Scientist: The target is an SGNH hydrolase-type esterase domain-containing protein from Lachnospiraceae, possibly just one domain of it. The binder is a nanobody of 118 residues. Numbering runs sequentially along each chain as shown, not by an antibody scheme.
Target sequence: MLGPDRPLFVVTVRVPYVSWEEPNNKEIHAFTERSENTYLIDWYGRSEGHGEYFAGDGIHLTYEGSQAYVNGIKEVILEVYRDRYGGR
Starting binder: QVQLVESGGGLVQPGGSLRLSCVASGFTVSDYNMNWFRQAPGKEREFVAGVLKIGDTLYYADSVKGRFTVSRDDAKNTVYLQMNSLKPEDTGVYYCKRSGTSVSDILWGQGTQVTVSS

Modelled complex:
């Protein structure tokens, strides 16, 4: 069996005020690094410094946050498929 | 310009030790995840060990835990793999890999051969 048939995308989390955020993100990073067919969508990193992405409860995303979240997923997926099938 | 260069491979007897180096140029190793992979003849490349940017976290494949140690020397911009208690099944080409948040952050070195044989 040649080549990756179905890449797996894994998204890091930003959940302020919980103790499991960092250990869960570390496990997500390690998992994606162990496999050549798994790709990180780093929401935690992409949302750094963007208080406007989060509602007053710090949990729910604002409109801007939701757009950024979806765009981040879209960007990584398109980049991976472009890299695989672009012939470069 | 931007590159990784592995060194330190060689021929060693079972039970022996080797220390591999991965020298980075054109970027700072602590800004990325840095990993070691290996590929034996006729087999797929497999993960060995790595250091995550987040928390400077070290992690290992089950097959090397307790025998191999990965480390990073930021002053030398170098990642090391200390391999102890080497076995014939550790034979292969060892590659250093950089990765980050984008596919374009992925960078592979040229590899260094490790041969464990009587």
């Amino acid at each position: 069996m040649l080549g990756p048939d179905r890449p797996l995308f894994v998204v890091t989390v930003r959940v302020p005020y919980v103790s499991w955020e960092e250990p869960n993100n570390k496990e997500i990073h390690a998992f994606t690094e162990r496999s050549e067919n798994t790709y990180l969508i780093d929401w935690y990193g992409r949302s750094e410094g963007h208080g406007e992405y989060f509602a007053g409860d710090g949990i729910h995303l604002t409109y801007e946050g939701s757009q950024a979240y979806v765009n981040g997923i879209k960007e990584v997926i398109l980049e991976v498929y472009r890299d695989r099938y672009g012939g470069r | 310009q931007v590159q990784l260069v592995e060194s330190g491979g060689g021929l060693v007897q079972p039970g022996g030790s080797l220390r591999l180096s991965c020298v980075a140029s054109g970027f700072t190793v602590s800004d990325y995840n840095m990993n070691w992979f290996r590929q034996a003849p006729g087999k797929e490349r497999e993960f060995v060990a790595g250091v995550l940017k987040i928390g400077d976290t070290l992690y290992y494949a089950d097959s090397v835990k307790g025998r191999f140690t990965v480390s990073r020397d930021d002053a030398k911009n170098t990642v090391y793999l200390q391999m102890n208690s080497l076995k014939p099944e550790d034979t292969g080409v060892y590659y250093c890999k950089r990765s980050g948040t984008s596919v374009s952050d992925i960078l592979w070195g040229q590899g260094t051969q490790v041969t464990v044989s009587s």
What does the site look like?

Colleague: It is mostly helical and rich in charge. The target's K26, H29, A30, E33 and R34 lie on helix and face the binder's CDR1 and CDR2, with F47 from the framework against R34. CDR3 reaches D42, in a loop, and E79, on another helical stretch. E33 is the busiest point: the binder's N33, N35 and S99 all hydrogen-bond to it. Bear in mind that the structures and the outcomes here are all computed; none has been measured.

Scientist: The starting design is our first baseline. Does N33D/L52H, one edit in CDR1 and one in CDR2, impair binding to the target?

Colleague: Yes, predicted binding is impaired, so the baseline stays. N33 hydrogen-bonds to the target's E33 and sits against it, while L52 lies on K26, H29 and A30. The model finds no reliable placement for the variant, so there are no new contacts to read. One plausible reason is that D33 puts a negative charge beside the negative E33. The edits came together, so neither can be blamed alone.

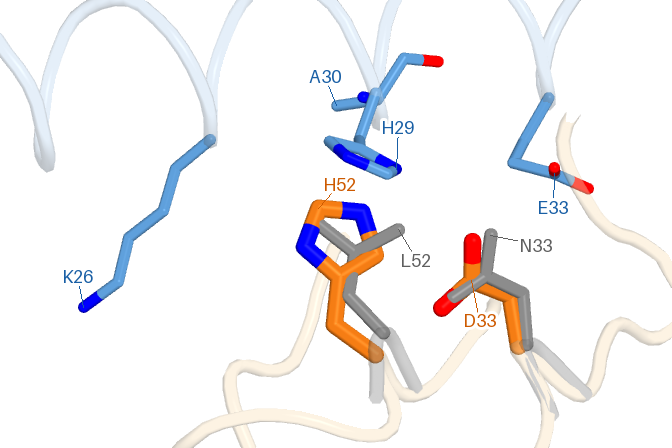
Close-up of N33D/L52H laid onto the earlier design's pose, with the old side chains in gray, the new ones in orange and the target's K26, H29, A30 and E33 in blue. The close-ups each come from a single predicted structure, whose polar contacts are dashed; only those that persist from model to model count as bonds in the text.

Scientist: What's the likely effect of T57L, in CDR2?

Colleague: Likely a loss in binding, by the prediction, and the baseline is kept. T57 is a small polar residue resting on the target's K26. L57 has no trustworthy modelled position. Perhaps a greasy side chain is a poor partner for a charged lysine, though without a pose that stays a guess.

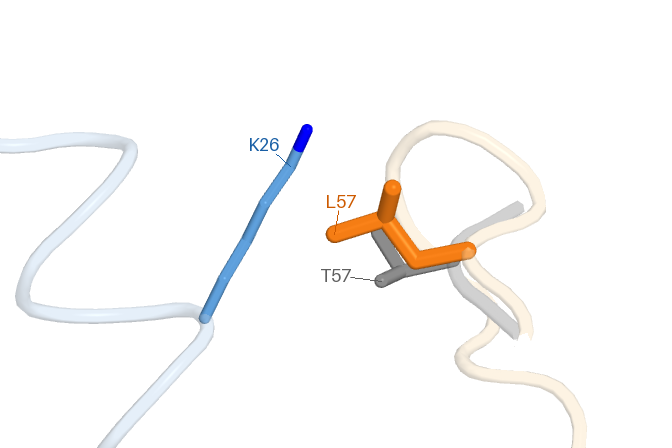
Close-up of T57L laid onto the earlier design's pose, with the target's K26.

Scientist: We have to decide which designs to keep. Should the L52Y/G55H variant, both edits in CDR2, bind worse than the baseline?

Colleague: Yes, it is predicted to be worse, so it is not kept. L52 covers K26, H29 and A30 on the target's helix, and G55 only grazes K26. Neither new residue is placed with confidence. Both edits add bulk, which may be hard to fit against the helix, but the pair doesn't show which one matters.

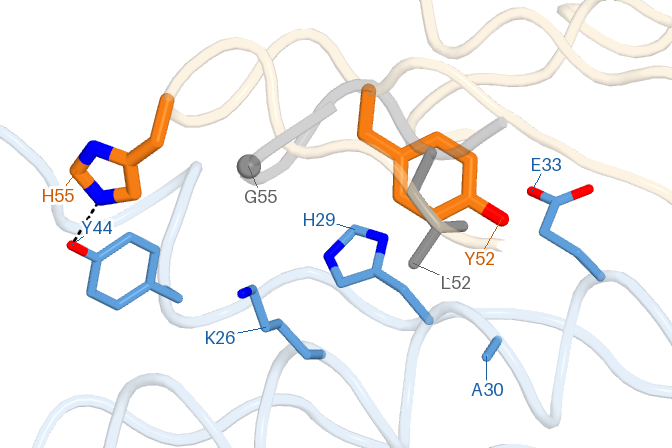
Close-up of L52Y/G55H, with the target's K26, H29, A30, E33 and Y44.

Scientist: Does the Y59E/S102Y variant, with one edit in CDR2 and one in CDR3, retain less affinity for the target than the baseline?

Colleague: No, it is predicted to hold far more, and it becomes the new baseline, carrying E59 and Y102. Y59 lay on the target's A30 and E33; E59 stays on A30 and forms a salt bridge with R34. S102 hydrogen-bonded to E79; Y102 instead lies against R46. Around them, the binder's K97 gains a salt bridge with E33, T101 a hydrogen bond to D42, and N33 one to H29. Some packing goes: N33 on E33, L52 on K26 and V103 on Y39. An aromatic ring can sit well against an arginine, which may favor Y102, but this variant alone can't divide the credit.

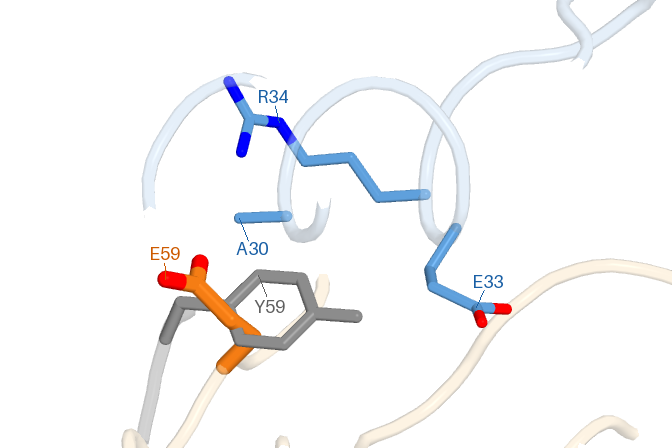
Close-up of Y59E/S102Y, with the target's A30, E33 and R34.

Scientist: Now E59Y, which puts the original tyrosine back while keeping Y102. Does it impair binding?

Colleague: No, it is predicted to improve binding, so it becomes the baseline. E59 gives up its salt bridge with the target's R34, and Y59 again covers both A30 and E33. L52 regains K26 but loses A30, and N33 loses its hydrogen bond to E33 while keeping the one to H29. A likely reason is that an uncharged aromatic ring suits a spot beside the acidic E33 better than a second acid does. It also settles the earlier question: S102Y is now the only difference from the starting design, so the predicted gain over that design rests on it.

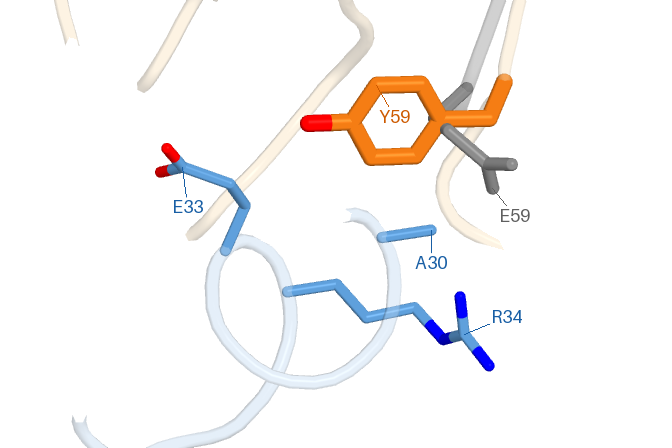
Close-up of E59Y, with the target's A30, E33 and R34.

Scientist: What's the likely effect of S99D/V103T, both in CDR3?

Colleague: Likely a large loss in binding, as modelled, and the baseline stands. S99 hydrogen-bonds to the target's E33, and V103 lies on V76 and E79. The variant has no dependable pose. D99 would bring a negative charge towards E33, which may explain part of the drop, but V103T changed alongside it and its share is unknown.

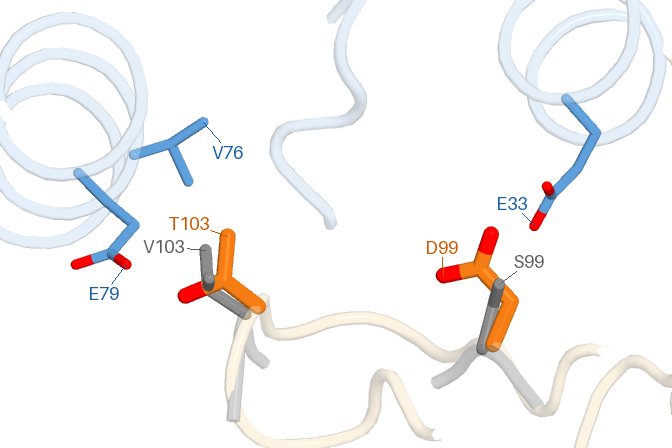
Close-up of S99D/V103T laid onto the earlier design's pose, with the target's E33, V76 and E79.

Scientist: Next is G100K/Y102W, again in CDR3. Is this one to keep, or should it bind worse than the baseline?

Colleague: Worse than the baseline, by prediction, so it is dropped. W102 still lies on the target's R46, as Y102 does. K100 makes only glancing contact with H29, L40 and D42, where G100 just brushed L40. The contacts don't explain the loss, and the two edits can't be separated.

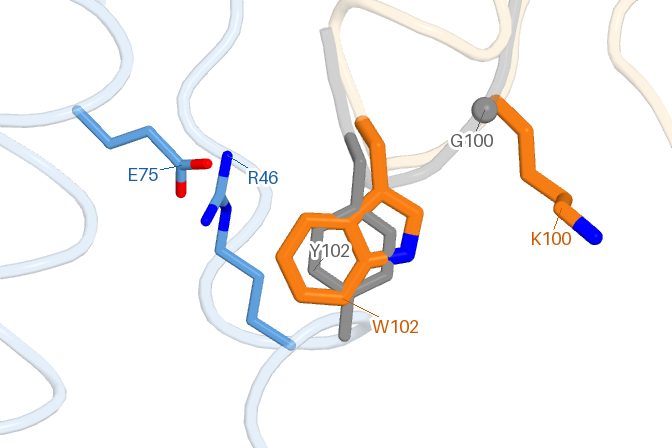
Close-up of G100K/Y102W, with the target's R46 and E75.

Scientist: Does the T101Y variant, in the same loop, retain less affinity than the baseline?

Colleague: Yes, it is predicted to retain far less, and the baseline is unchanged. T101 hydrogen-bonds to the target's D42 and nestles against D42, G45 and R46. Y101 isn't confidently placed. Tyrosine can also form hydrogen bonds, so its much larger size is the likelier problem at a position with this many neighbors.

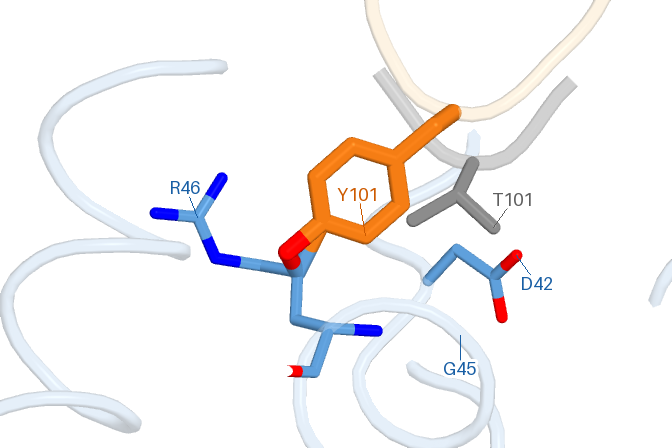
Close-up of T101Y, with the target's D42, G45 and R46.

Scientist: Does V103I, a slightly larger hydrophobic residue in CDR3, impair binding?

Colleague: No; predicted binding is left intact, about level with the baseline, which is kept. V103 lies on the target's V76 and E79, and I103 covers the same two residues. The likely reason is simple: the two side chains are close in size and equally nonpolar.

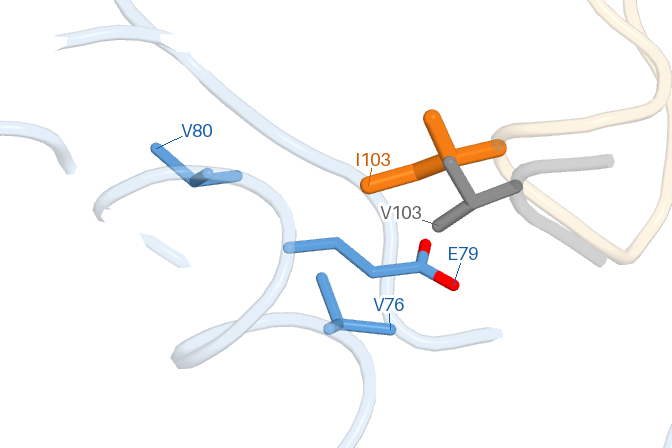
Close-up of V103I, with the target's V76, E79 and V80.

Scientist: What's the likely effect of T57N, back in CDR2?

Colleague: Likely a loss in binding, according to the prediction, so T57 stays. In the current baseline T57 only skims the target's K26, whereas N57 makes fuller contact with it. Meanwhile the neighboring I54 loses its packing on N25 and H29. The local gain may cost more than it brings, because it comes with less hydrophobic cover from I54.

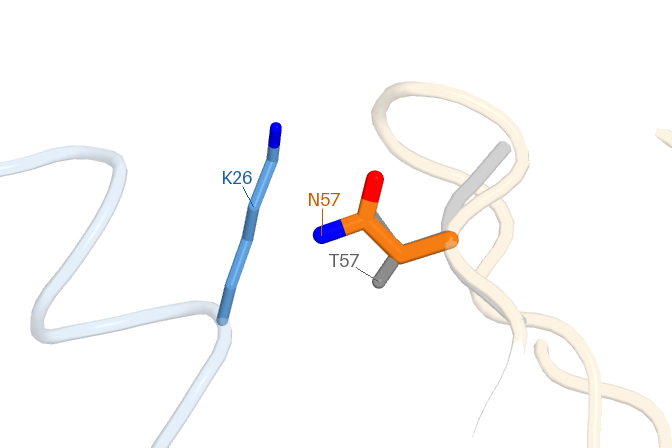
Close-up of T57N, with the target's K26.

Scientist: For the keep-or-drop list, should the S99N variant bind the target worse than the baseline?

Colleague: Yes, it is predicted to be worse, and it isn't carried forward. That is surprising from the contacts alone: S99 hydrogen-bonds to the target's E33, and N99 keeps that bond and adds packing on the same residue. Nothing listed accounts for the loss. Asparagine is larger than serine, so crowding is possible, but it isn't shown.

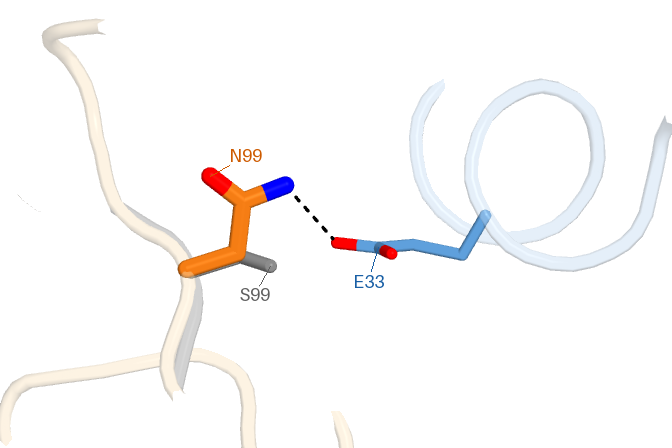
Close-up of S99N, with the target's E33.

Scientist: Does N33S/T101I, pairing a CDR1 edit with a CDR3 edit, retain less affinity than the baseline?

Colleague: Yes, far less is the prediction, and the baseline holds. N33 hydrogen-bonds to the target's H29, and T101 to D42, with further packing on D42, G45 and R46. Neither replacement has a confident position. Isoleucine has no polar group in its side chain to offer D42, which may contribute, but N33S could matter too.

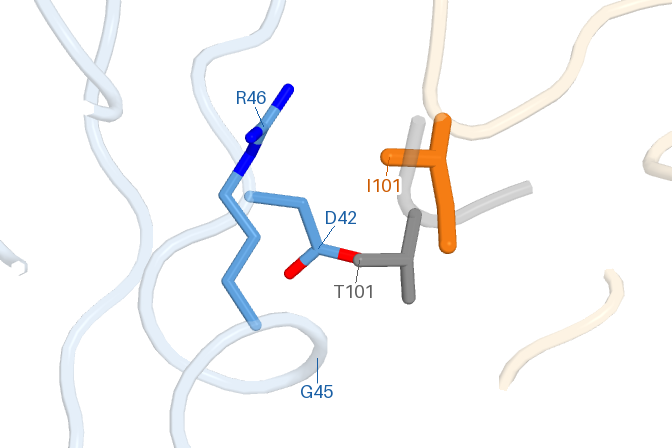
Close-up of the T101I edit, with the target's D42, G45 and R46.

Scientist: Does L52P, a single edit in CDR2, impair binding?

Colleague: Yes, predicted binding is badly impaired, so L52 remains. It lies on the target's K26 and H29, and no firm pose emerges for P52. Proline is nonpolar too, so loss of greasiness is not the obvious cause. Its rigid ring may disturb the shape of the loop.

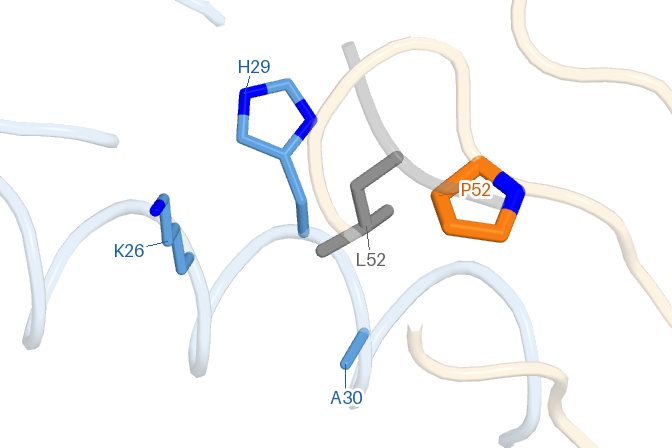
Close-up of L52P, with the target's K26, H29 and A30.

Scientist: What's the likely effect of T101D, which puts an acid in CDR3?

Colleague: Likely a large loss in binding, on the model's account, and the baseline stays. T101 hydrogen-bonds to the target's D42 and also touches G45 and R46. D101 is close to threonine in size but negatively charged, and it has no confident placement. Repulsion from D42 is a reasonable inference, even with the positive R46 nearby.

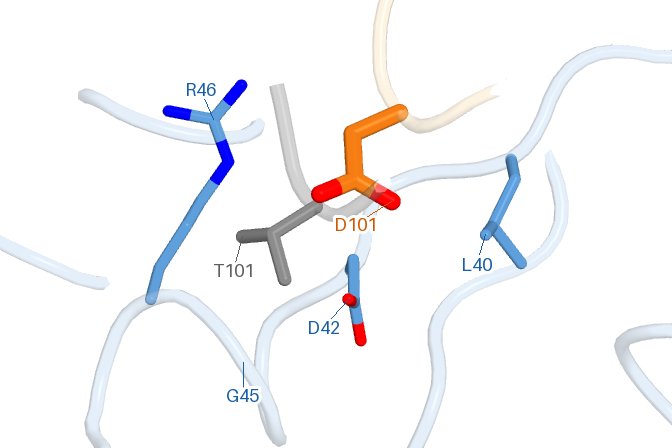
Close-up of T101D, with the target's L40, D42, G45 and R46.

Scientist: Should the G55A variant, a very small change in CDR2, bind worse than the baseline?

Colleague: No, about the same is predicted, and the baseline is retained. G55 makes only slight contact with the target's E22 and K26, and A55 touches E22 just as lightly. With so little resting on this position, one extra methyl group probably has little to disturb.

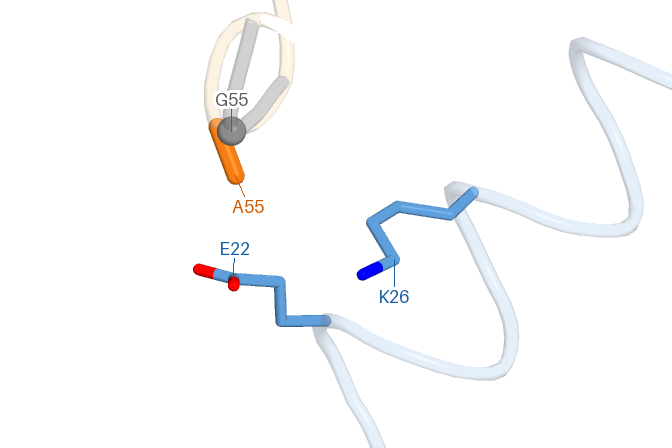
Close-up of G55A, with the target's E22 and K26.

Scientist: Does L52R/T57R, which places two arginines in CDR2, retain less affinity than the baseline?

Colleague: Yes, it is predicted to retain far less, so it is set aside. L52 lies on the target's K26 and H29, and T57 skims K26. The model can't place either arginine reliably. Two positive charges brought towards the positive K26 may well repel it, though the pair leaves open how much each one costs.

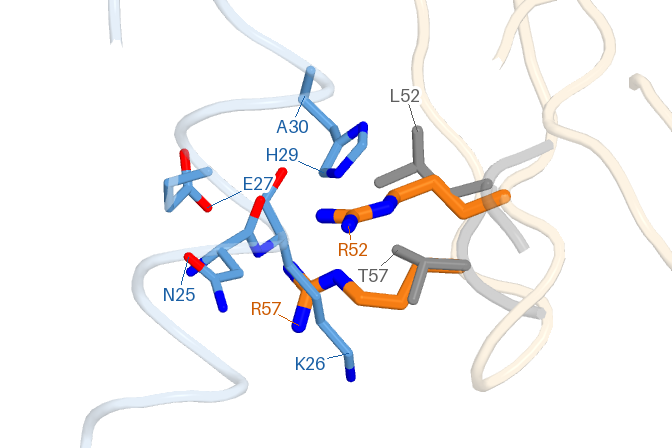
Close-up of L52R/T57R laid onto the earlier design's pose, with the target's N25, K26, E27, H29 and A30.

Scientist: And S99Y/Y102R, both in CDR3: does it impair binding?

Colleague: Yes, severely, by prediction, and the baseline is unchanged. S99 hydrogen-bonds to the target's E33, and Y102 lies against R46. Neither new side chain has a settled position. R102 would set a positive charge near the positive R46, a likely handicap, but the bulky Y99 arrived with it, so the blame is shared.

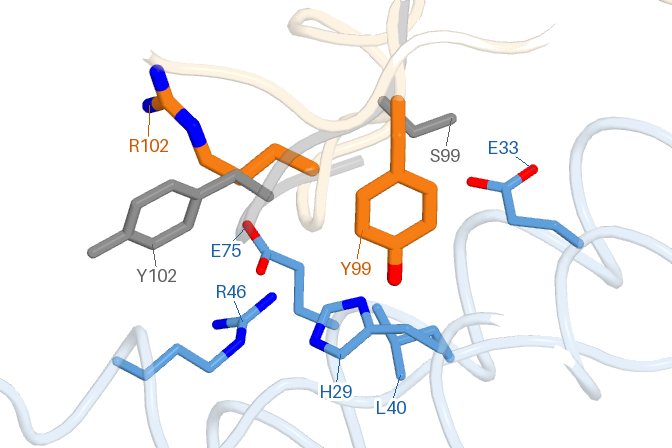
Close-up of S99Y/Y102R laid onto the earlier design's pose, with the target's H29, E33, L40, R46 and E75.

Scientist: So which design stands at the end?

Colleague: The one that pairs the restored Y59 with Y102. It differs from the starting design only by S102Y and is predicted to bind far better, with moderate confidence in its modelled interface.
Final binder: QVQLVESGGGLVQPGGSLRLSCVASGFTVSDYNMNWFRQAPGKEREFVAGVLKIGDTLYYADSVKGRFTVSRDDAKNTVYLQMNSLKPEDTGVYYCKRSGTYVSDILWGQGTQVTVSS

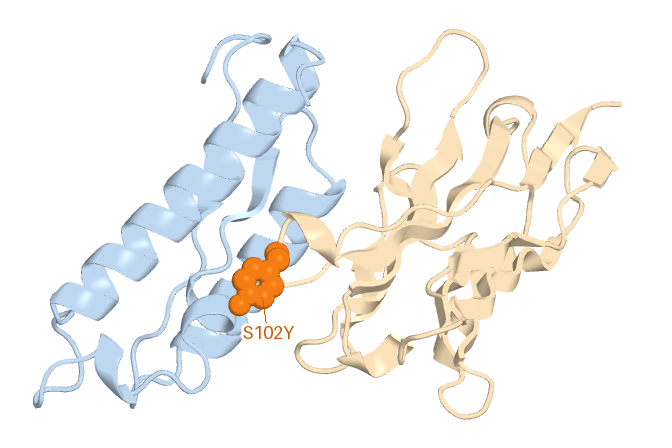
The whole final complex, with the target in pale blue, the binder in pale orange and the side chain that differs from the start as orange spheres.

Scientist: What does this target want from a binder, then?

Colleague: The predictions favor matching each patch of the target's charged surface with the right kind of side chain. Against R46, they favor an aromatic residue at 102: Y is far better than S there. W and R were tried only alongside other edits, so their own effects are unknown. At 59, Y over A30 and E33 is favored over E, despite the salt bridge E makes with R34.

Around E33, the binder does best with neutral polar groups at N35 and S99 and a positive charge at K97. Keep 99 small: even N costs something, and D and Y appeared only in losing pairs. At 101, keep T, small and able to hydrogen-bond to D42. Y and D each fail badly alone, and I failed as part of a pair.

In CDR2, keep L52 on K26 and H29. P is strongly disfavored, while H, Y and R lost only in company. T57 is also best left alone, since both L and N are predicted to weaken binding. I54 adds hydrophobic cover across E22, N25, K26 and H29, and F47 does the same at R34, though neither was varied. N33 bonds to H29, but its edits were never tested singly.

There is some freedom at 103, where V and I are equivalent over V76 and E79, and at 55, where G and A are. The main things to avoid are acids facing E33 or D42, bulk at 99 or 101, and, more tentatively, extra positive charge near K26 or R46.